# Fitting a minibinder to the ubiquitin conjugating enzyme MmsB

A binder at this site must cover greasy side chains that lie among charged ones. One target helix presents phenylalanine and leucine beside several glutamates, while nearby loops offer methionines and backbone groups. Burying nonpolar surface is favorable, but a polar group stripped of water generally needs a new partner.

The target is MmsB, a putative ubiquitin conjugating enzyme from Dikarya: MAAKIPRNFRLLEELEKGEKGLGAEACSYGLADGEDMMMSNWNGTILGPPHSVHENRIYSVQIHCGPDYPDNPPTIQFISRVNIPCVDQKTGKVDPAKLPCLAQWKREYTMETILLEIRRYMALPQHKKLPQPPEGTNF

The starting design is an 81-residue minibinder: NEEEEEESSNEKLLKKLKEKLKELIAKFFEKGDDHPEFHKILDKIFIILLKLRSKGEDEDVEEFIKELQEAAKEMEKLLNQ

In silico complex, binder last:
């Protein structure tokens, strides 16, 4: 049985893991403001998956963990432009209904879970060849 | 041959202490008591862990470990009430 711990301790665990990178540096994340004791606002990066139009692009995202995290999912907003169906092309916000881990959120899921699932989403056959905005442009 | 750096004794102790603290915290929330003193201990532990993360290991690490050990003992006392 997984131990239940308070939001701030859960976020501290995620902070330590996220700054080390994930395996081959596919994703990373950390606090937007290191002095934010509520640990609500985070910056993340996603390395575009190989064999896709996203390959070798680095995508910046903002992650907001509300007061109910991890009982409720965070919200995700791309800063780097990306053309995939789960991202609103006007705002960069990720539509939670279109990403499985957000649509069926469980409290054991983490920011790592979300970033890796977005990366897999970019690599799906129907998404990996979509025309993309110029590299380095932002929403 | 890859060389593995041996962890310092403080690093080993801190790892075990963090695991123990996580278990104690989880047990307290499973018990369901909302003791005000427990929340004071949690706040203290959280601040210490933040300081340990943002500072180099040389600064006050032994003092912080001692404070965390005392916090663990206090949590055990509350759990046994």
């Amino acid at each position: 049985m997984a131990a239940k711990i308070p939001r701030n301790f859960r976020l501290l665990e995620e902070l330590e893991k996220g700054e080390k990178g994930l395996g081959a540096e596919a994703c990373s994340y950390g606090l937007a403001d290191g002095e934010d004791m509520m640990m609500s606002n985070w910056n993340g990066t996603i390395l575009g998956p190989p064999h896709s139009v996203h390959e070798n692009r680095i995508y910046s995202v903002q992650i907001h963990c509300g007061p109910d995290y991890p009982d409720n999912p965070p919200t995700i907003q791309f800063i780097s432009r990306v053309n995939i169906p789960c991202v609103d092309q006007k705002t960069g916000k990720v539509d939670p209904a279109k990403l499985p881990c957000l649509a069926q959120w469980k409290r054991e899921y983490t920011m790592e879970t979300i970033l890796l699932e977005i990366r897999r989403y970019m690599a799906l056959p129907q998404h990996k060849k979509l025309p993309q905005p110029p590299e380095g442009t932002n929403f | 041959n890859e060389e593995e750096e041996e962890e310092s004794s403080n690093e080993k102790l801190l790892k075990k202490l963090k695991e123990k603290l996580k278990e104690l915290i989880a047990k307290f929330f499973e018990k369901g008591d909302d003791h005000p003193e427990f929340h004071k201990i949690l706040d203290k532990i959280f601040i210490i862990l933040l300081k340990l993360r943002s500072k180099g290991e040389d600064e006050d690490v032994e003092e912080f470990i001692k404070e965390l050990q005392e916090a663990a003992k206090e949590m055990e006392k509350l759990l046994n009430q």

All structures and binding effects here are computed estimates that only experiments could confirm. Each trial mutates the binder and compares the result with the reference, the best design up to that point.

## Trial 1: Lys22Val/Ile25Gly

In the binder's first helix, Lys22 forms a salt bridge with target Glu13, and Ile25 rests against target Ile5, Pro6 and Phe9. Would one expect this variant to bind less well than the reference?

Prediction: Yes, much weaker binding is expected. No reliable bound arrangement emerges. Valine cannot pair with a charge and glycine offers no side chain, so either could be responsible.

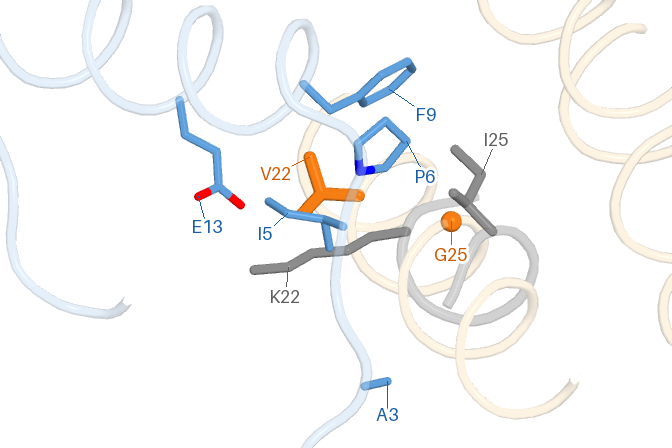
Lys22Val/Ile25Gly near target Ile5, Pro6, Phe9 and Glu13, with old side chains gray, new ones orange and target residues blue. Here and below, any dashes link polar atoms that lie close in one sampled model; the text follows the consensus of the predictions, so the two can differ.

## Trial 2: Ala26Gly/Phe29Tyr/Phe46Met

Binder Ala26 and Phe29, in the first helix, touch target Ala3 and Pro6 respectively. Phe46, in the second, meets target Asn8, Phe9, Leu12, Met37 and Met39. How do these mutations change affinity?

Prediction: They probably lower it sharply. The binder's placement becomes uncertain. Losing a widely connected ring may matter, as may glycine's tendency to loosen helices.

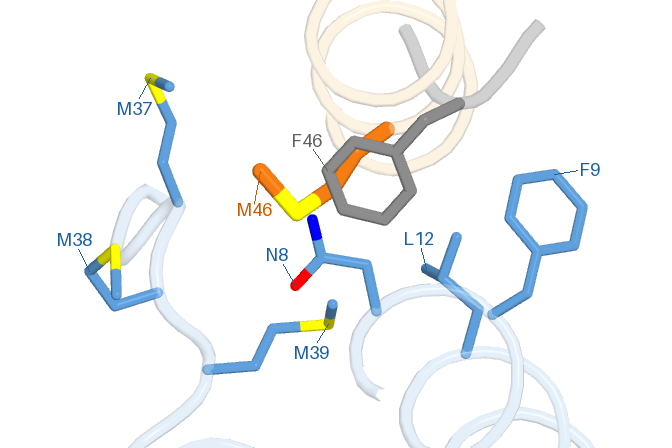
Phe46Met among target Asn8, Phe9, Leu12, Met37 and Met39.

## Trial 3: Lys18Arg/Phe29Asp/Leu50Tyr

Binder Lys18, in the first helix, pairs with target Glu16, and Phe29 covers target Pro6. Leu50, in the second helix, touches target Met37. Do these mutations leave affinity intact?

Prediction: Yes, computed affinity is about the same. Arg18 keeps the salt bridge, and Asp29 lies against target Lys4. Tyr50 reaches target Leu31, Met37 and Met39 and hydrogen bonds to the target's Gly34 backbone. Gains there may offset lost packing on target Ile5 and Pro6. The reference stays.

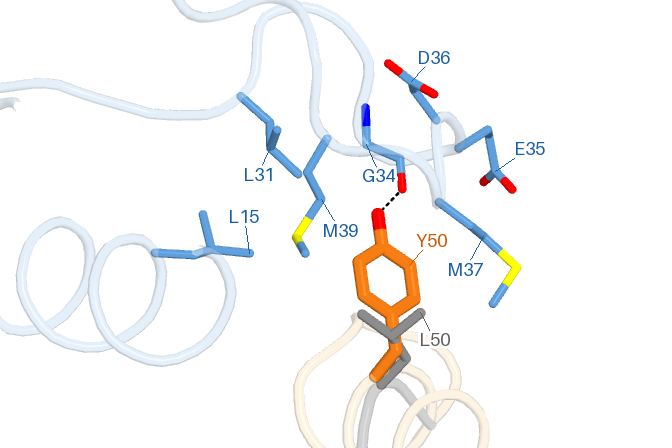
Leu50Tyr beside target Leu31, Gly34, Met37 and Met39.

## Trial 4: Phe46Met/Leu49Phe

Binder Phe46 and Leu49, a helical turn apart, both contact target Phe9 and Leu12. Is this variant a poorer binder than the reference?

Prediction: Yes, it is modelled as far poorer, with no dependable complex. Both replacements are hydrophobic, which suggests that shape matters as well as greasiness.

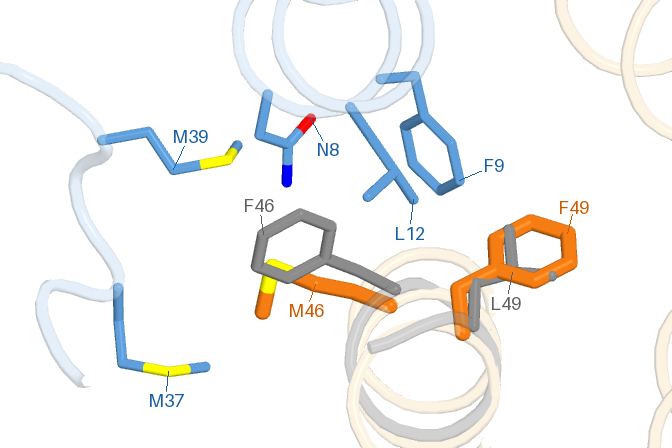
Phe46Met/Leu49Phe laid onto the earlier design's pose, near target Phe9, Leu12 and Met37.

## Trial 5: Leu50Met

Binder Leu50 leans on Met37 in a target loop. Does methionine here weaken binding?

Prediction: No, it is expected to strengthen it. Met50 touches the same target residue, while binder Ile25 loses contact with target Ile5. The contacts do not explain the gain, though an unbranched chain may settle more easily against the loop. This variant becomes the reference.

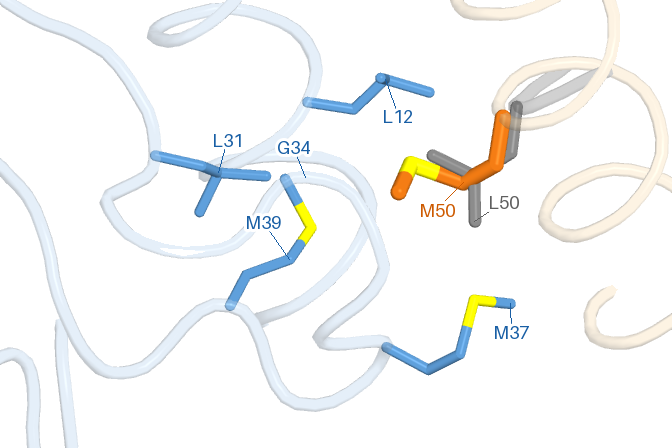
Leu50Met near target Leu31, Met37 and Met39.

## Trial 6: Phe46His

In the new reference, binder Phe46 contacts target Asn8, Phe9, Met37 and Met39. Would one anticipate weaker binding with histidine?

Prediction: Yes, far weaker binding is anticipated, and no clear docking is found. With these neighbors, the smaller, more polar ring apparently cannot replace phenylalanine's packing.

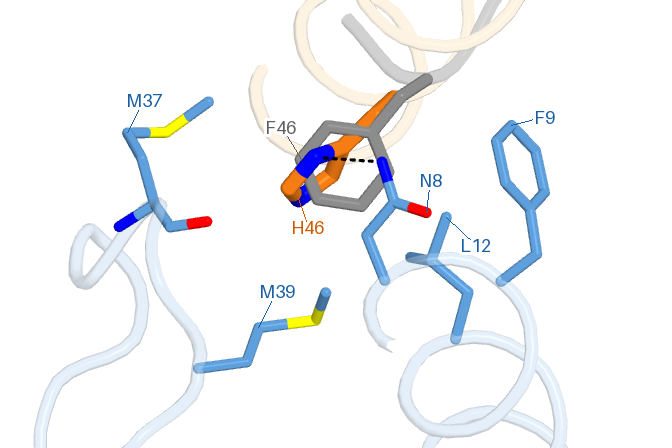
Phe46His among target Asn8, Phe9, Met37 and Met39.

## Trial 7: Ile25Val/Ile45Trp

Binder Ile25 and Ile45 meet target Phe9 from the first and second helices respectively. How does changing both affect affinity?

Prediction: It probably lowers it. The complex is poorly defined. Valine may leave a gap, or tryptophan may crowd the target's ring.

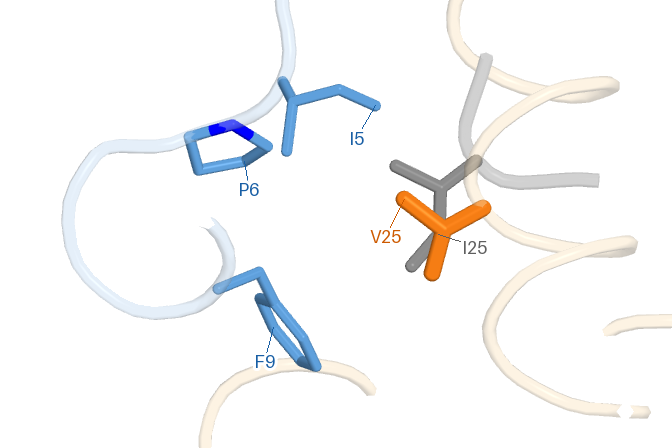
Ile25Val beside target Ile5, Pro6 and Phe9.

## Trial 8: Leu42Ile/Met50Ile/Arg53Leu

Along the binder's second helix, Leu42 touches target Phe9 and Met50 touches target Met37. Arg53 lies on target Leu15 and forms a salt bridge with target Glu19. Does affinity survive these mutations intact?

Prediction: No, computed affinity drops, and the bound position is unresolved. Leucine cannot keep the salt bridge, and the isoleucines branch close to the backbone, which may suit this helix less well.

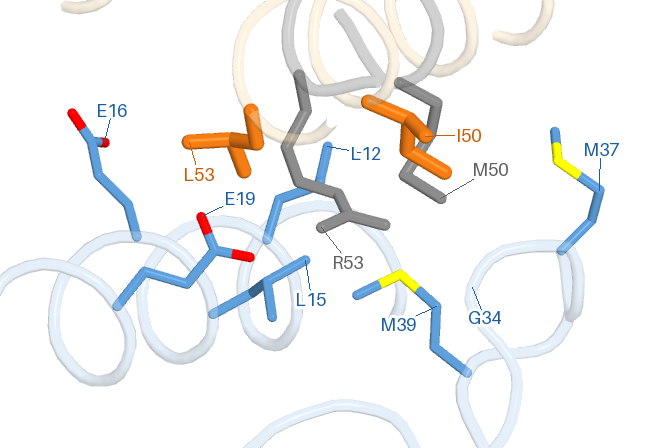
Arg53Leu and Met50Ile near target Leu15, Glu19 and Met37.

## Trial 9: Ile25Val/Leu49Glu

Binder Ile25 contacts target Phe9, while Leu49 covers target Phe9 and Leu12. Is this variant a poorer binder?

Prediction: Yes, it is modelled as poorer, without a trustworthy arrangement. A carboxylate on a nonpolar patch near target Glu16 is plausibly costly, although Ile25Val could also contribute.

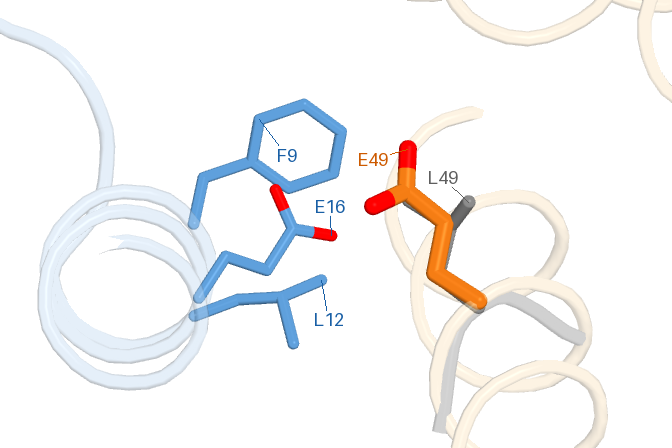
Leu49Glu near target Phe9, Leu12 and Glu16.

## Trial 10: Leu49Met

Binder Leu49 again starts against target Phe9 and Leu12. Does methionine weaken binding?

Prediction: No, modelled binding looks unaffected. Met49 keeps target Leu12 but lets go of Phe9, so a flexible nonpolar chain of similar size seems sufficient. The reference keeps leucine.

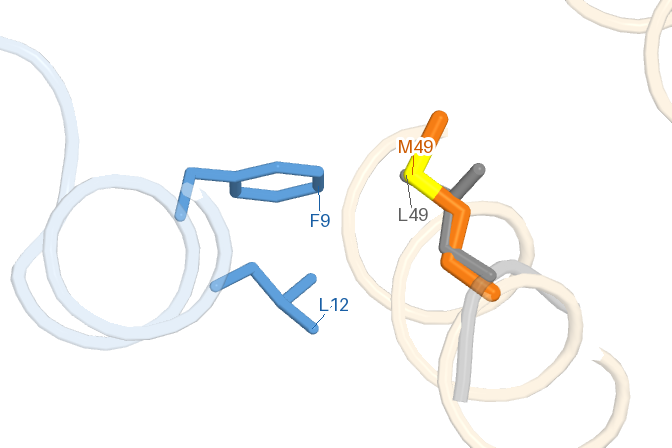
Leu49Met beside target Phe9 and Leu12.

## Trial 11: Lys18Ser/Ile45Tyr/Phe46Asn

Binder Lys18 pairs with target Glu16, Ile45 touches target Phe9, and Phe46 spans target Asn8, Phe9, Met37 and Met39. Would one expect this variant to bind less well?

Prediction: Yes, much weaker binding is expected. No convincing complex forms in the model. A salt bridge and a packing ring go while bulk arrives at position 45, and their effects cannot be separated.

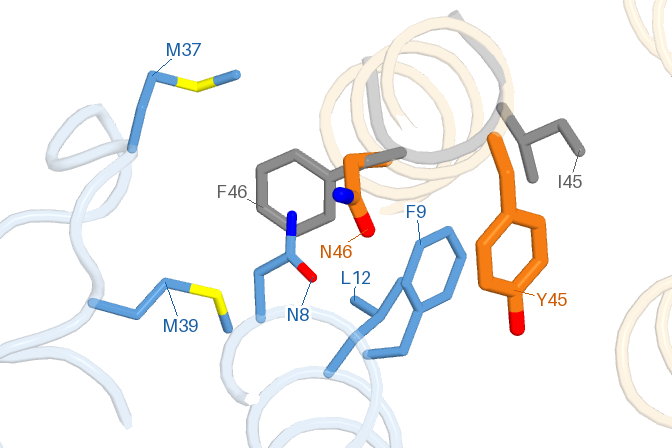
Phe46Asn and Ile45Tyr laid onto the earlier design's pose, near target Asn8, Phe9 and Met37.

## Trial 12: Lys18Arg/Phe46Val/Arg53Lys

Binder Lys18 and Arg53 pair with target Glu16 and Glu19 respectively, and Phe46 sits between the target's helix and methionine loop. How do these mutations change affinity?

Prediction: They probably lower it, and the docking is uncertain. Both positive charges survive, so valine's short reach is the likelier cause, though it is not tested alone.

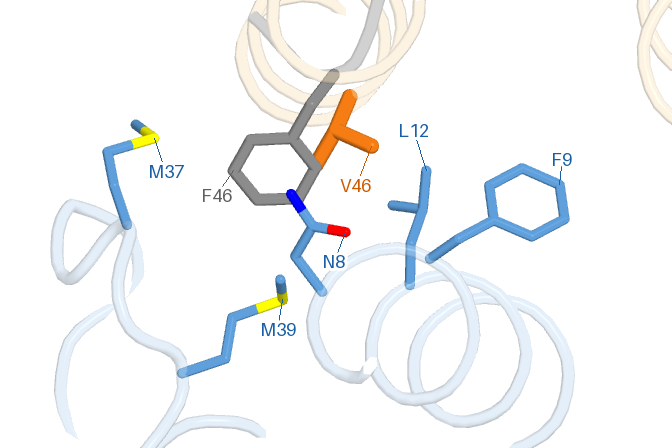
Phe46Val among target Phe9, Leu12, Met37 and Met39.

## Trial 13: Phe46Gln

Binder Phe46 presents its ring to target Asn8, Phe9, Met37 and Met39. Does glutamine leave affinity intact?

Prediction: No, computed affinity falls, with no well-defined placement. A flexible amide can hydrogen bond, but probably fills this space less well than a ring.

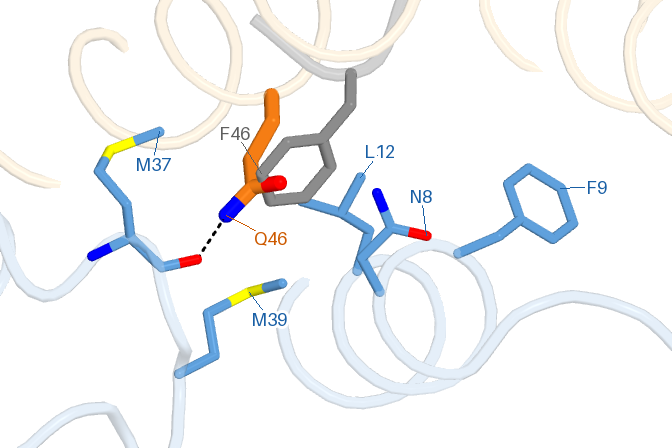
Phe46Gln near target Asn8, Phe9, Met37 and Met39.

## Trial 14: Phe46Arg

The same binder ring, Phe46, has only uncharged target partners. Is the arginine variant a poorer binder?

Prediction: Yes, it is modelled as far poorer, and its bound position is unclear. Arginine would probably bury a charge with nothing to balance it.

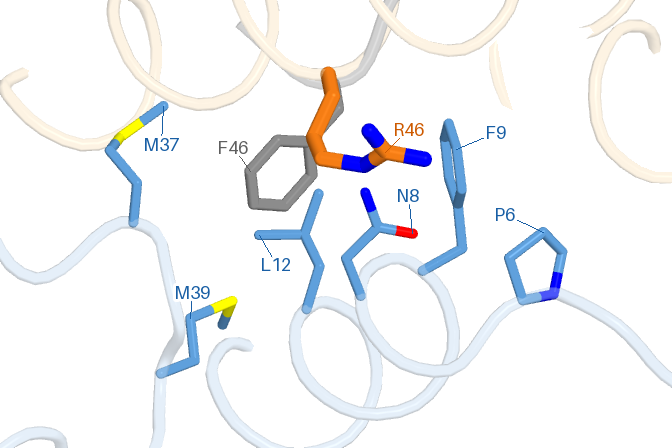
Phe46Arg laid onto the earlier design's pose, near target Asn8, Phe9, Met37 and Met39.

## Trial 15: Phe29Leu/Ser54Asn

Binder Phe29 rests on target Pro6, while Ser54, in the second helix, has no consistent target partner. Do these mutations weaken binding?

Prediction: No, they are expected to strengthen it. Leu29 nestles against target Ala3 and Ile5, and Asn54 hydrogen bonds to the target's Gly34 backbone. Leucine may fit the N-terminal loop better, and asparagine reaches farther than serine; either could supply the gain. Both enter the reference.

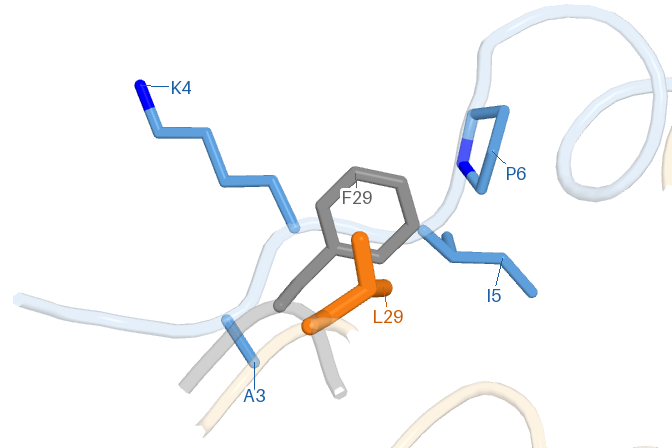
Phe29Leu beside target Ala3, Lys4, Ile5 and Pro6.

## Trial 16: Lys22Phe/Ala26His/Phe46His

In this reference, binder Lys22 lies against target Glu13, Ala26 makes no lasting contact, and Phe46 touches target Asn8, Phe9, Met37 and Met39. Would one anticipate weaker binding from this variant?

Prediction: No, one would anticipate far better binding, and all three mutations enter the reference. Phe22 covers target Phe9, Leu12 and Glu13. His26 also touches Phe9 and Glu13, hydrogen bonding to the latter. His46 contacts target Asn8, Leu12, Met37 and Met39 and hydrogen bonds to the Met37 backbone. Binder Leu29 gains target Pro6 and Phe9, and Leu42 gains target Asn8, while Ile45 leaves Phe9.

Phe46His alone is strongly unfavorable in trial 6, so context matters. Perhaps the first helix now covers target Phe9 well enough to free position 46 for a polar role. No single mutation can take the credit.

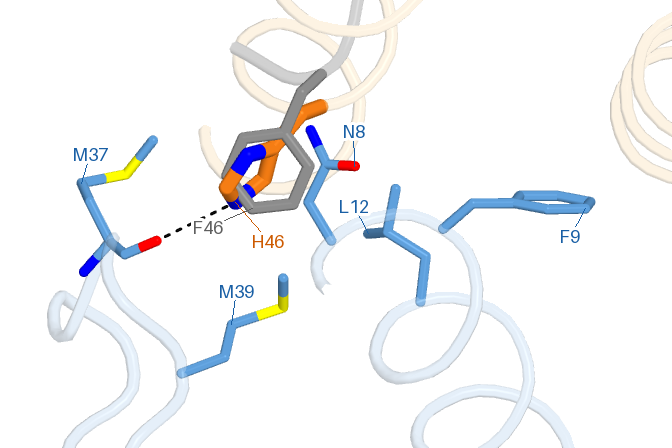
Phe46His among target Asn8, Leu12, Met37 and Met39.

## Trial 17: His26Trp/Glu30Ile/Met50Phe

Binder His26 touches target Phe9 and hydrogen bonds to target Glu13. Glu30, a turn farther along, only grazes target Met1 and Ala2, and Met50 contacts target Leu31 and Met37. How do these mutations change affinity?

Prediction: They probably lower it greatly. Trp26 keeps histidine's contacts and adds target Ile5, while Ile30 finds no steady partner. Phe50 adds target Leu12, Leu15, Asp36 and Met39. Binder Leu29, however, loses a backbone hydrogen bond to target Ala3. The larger rings may shift the binder, but the contacts alone hardly explain such a drop.

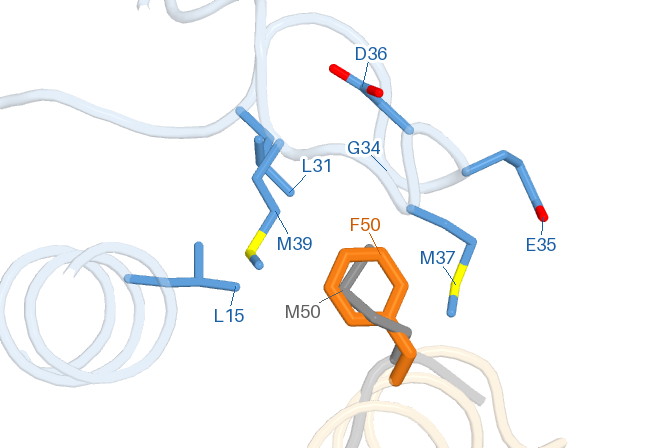
Met50Phe near target Leu15, Leu31, Asp36, Met37 and Met39.

## Trial 18: Leu29Tyr/Arg53Phe/Glu59Asp

Binder Leu29 touches target Ile5, Pro6 and Phe9 and shares a backbone hydrogen bond with target Ala3. Arg53 lies on target Leu15 and pairs with target Glu19. Glu59, in a binder loop, has no regular contact. Do these mutations leave affinity intact?

Prediction: No, computed affinity drops. Tyr29 keeps the backbone bond and packs along target Ala3 to Pro6, but leaves Phe9. Phe53 meets target Leu15, Leu31 and Gly34, while Asp59 stays unengaged. Target Asn8 gains a hydrogen bond from binder His46 but loses one with Asp43, and binder Leu42 leaves target Pro6 and Asn8. The lost salt bridge and reduced cover of Phe9 may outweigh the additions.

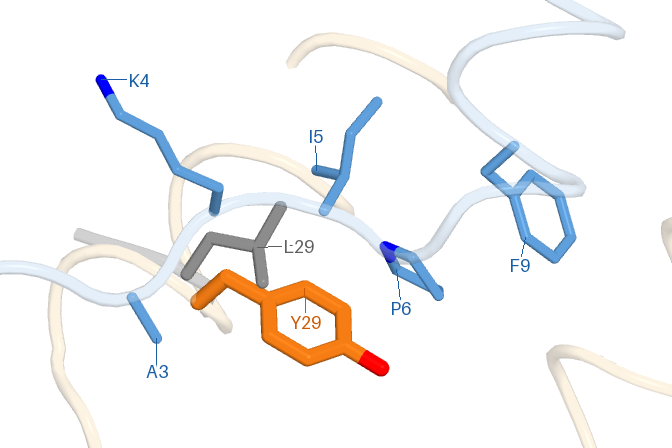
Leu29Tyr beside target Ala3, Lys4, Ile5, Pro6 and Phe9.

## The resulting design

The best design comes from trial 16 and carries Lys22Phe/Ala26His/Phe29Leu/Phe46His/Leu50Met/Ser54Asn. It is predicted to bind far better than the starting design, through a confidently modelled interface.

Its sequence is: NEEEEEESSNEKLLKKLKEKLFELIHKFLEKGDDHPEFHKILDKIHIILMKLRNKGEDEDVEEFIKELQEAAKEMEKLLNQ

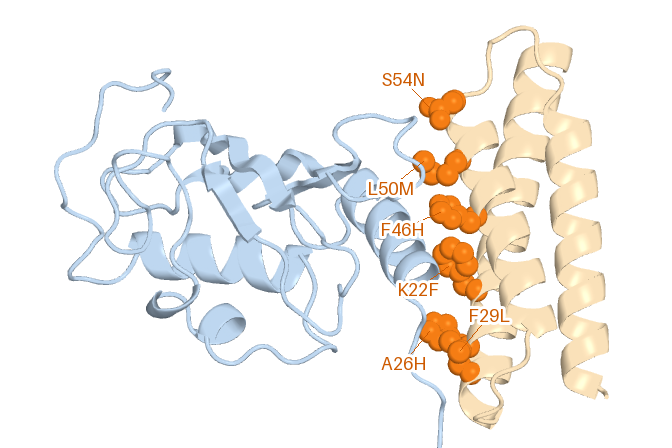
The whole final complex, with the target pale blue, the binder pale orange and side chains that differ from the start as orange spheres.

## What this target wants from a binder

The predictions favor close cover of target Phe9 and Leu12, supplied by binder Phe22, Ile25, His26, Leu29, Leu42 and Leu49. Methionine serves equally at 49 where tested, and at 50 it is preferred to leucine against target Met37.

Around this core, the favored design provides polar partners. Binder Lys18 and Arg53 pair with target Glu16 and Glu19, and His26 and Asp43 hydrogen bond to target Glu13 and Asn8. Binder Leu29, His46 and Asn54 bond to the target backbone at Ala3, Met37 and Gly34 respectively. Most of these roles are inferred from structures or combined mutations.

Position 46 appears to need a ring: phenylalanine in the earlier designs, or histidine in the company of Phe22, His26, Leu29 and Asn54. The predictions argue against glutamine or arginine there. Less directly, they discourage shrinking Ile25, enlarging Ile45, placing an acid at 49 or removing the charge at 53. Bulk added merely to touch more of the target is no dependable route to better predicted binding.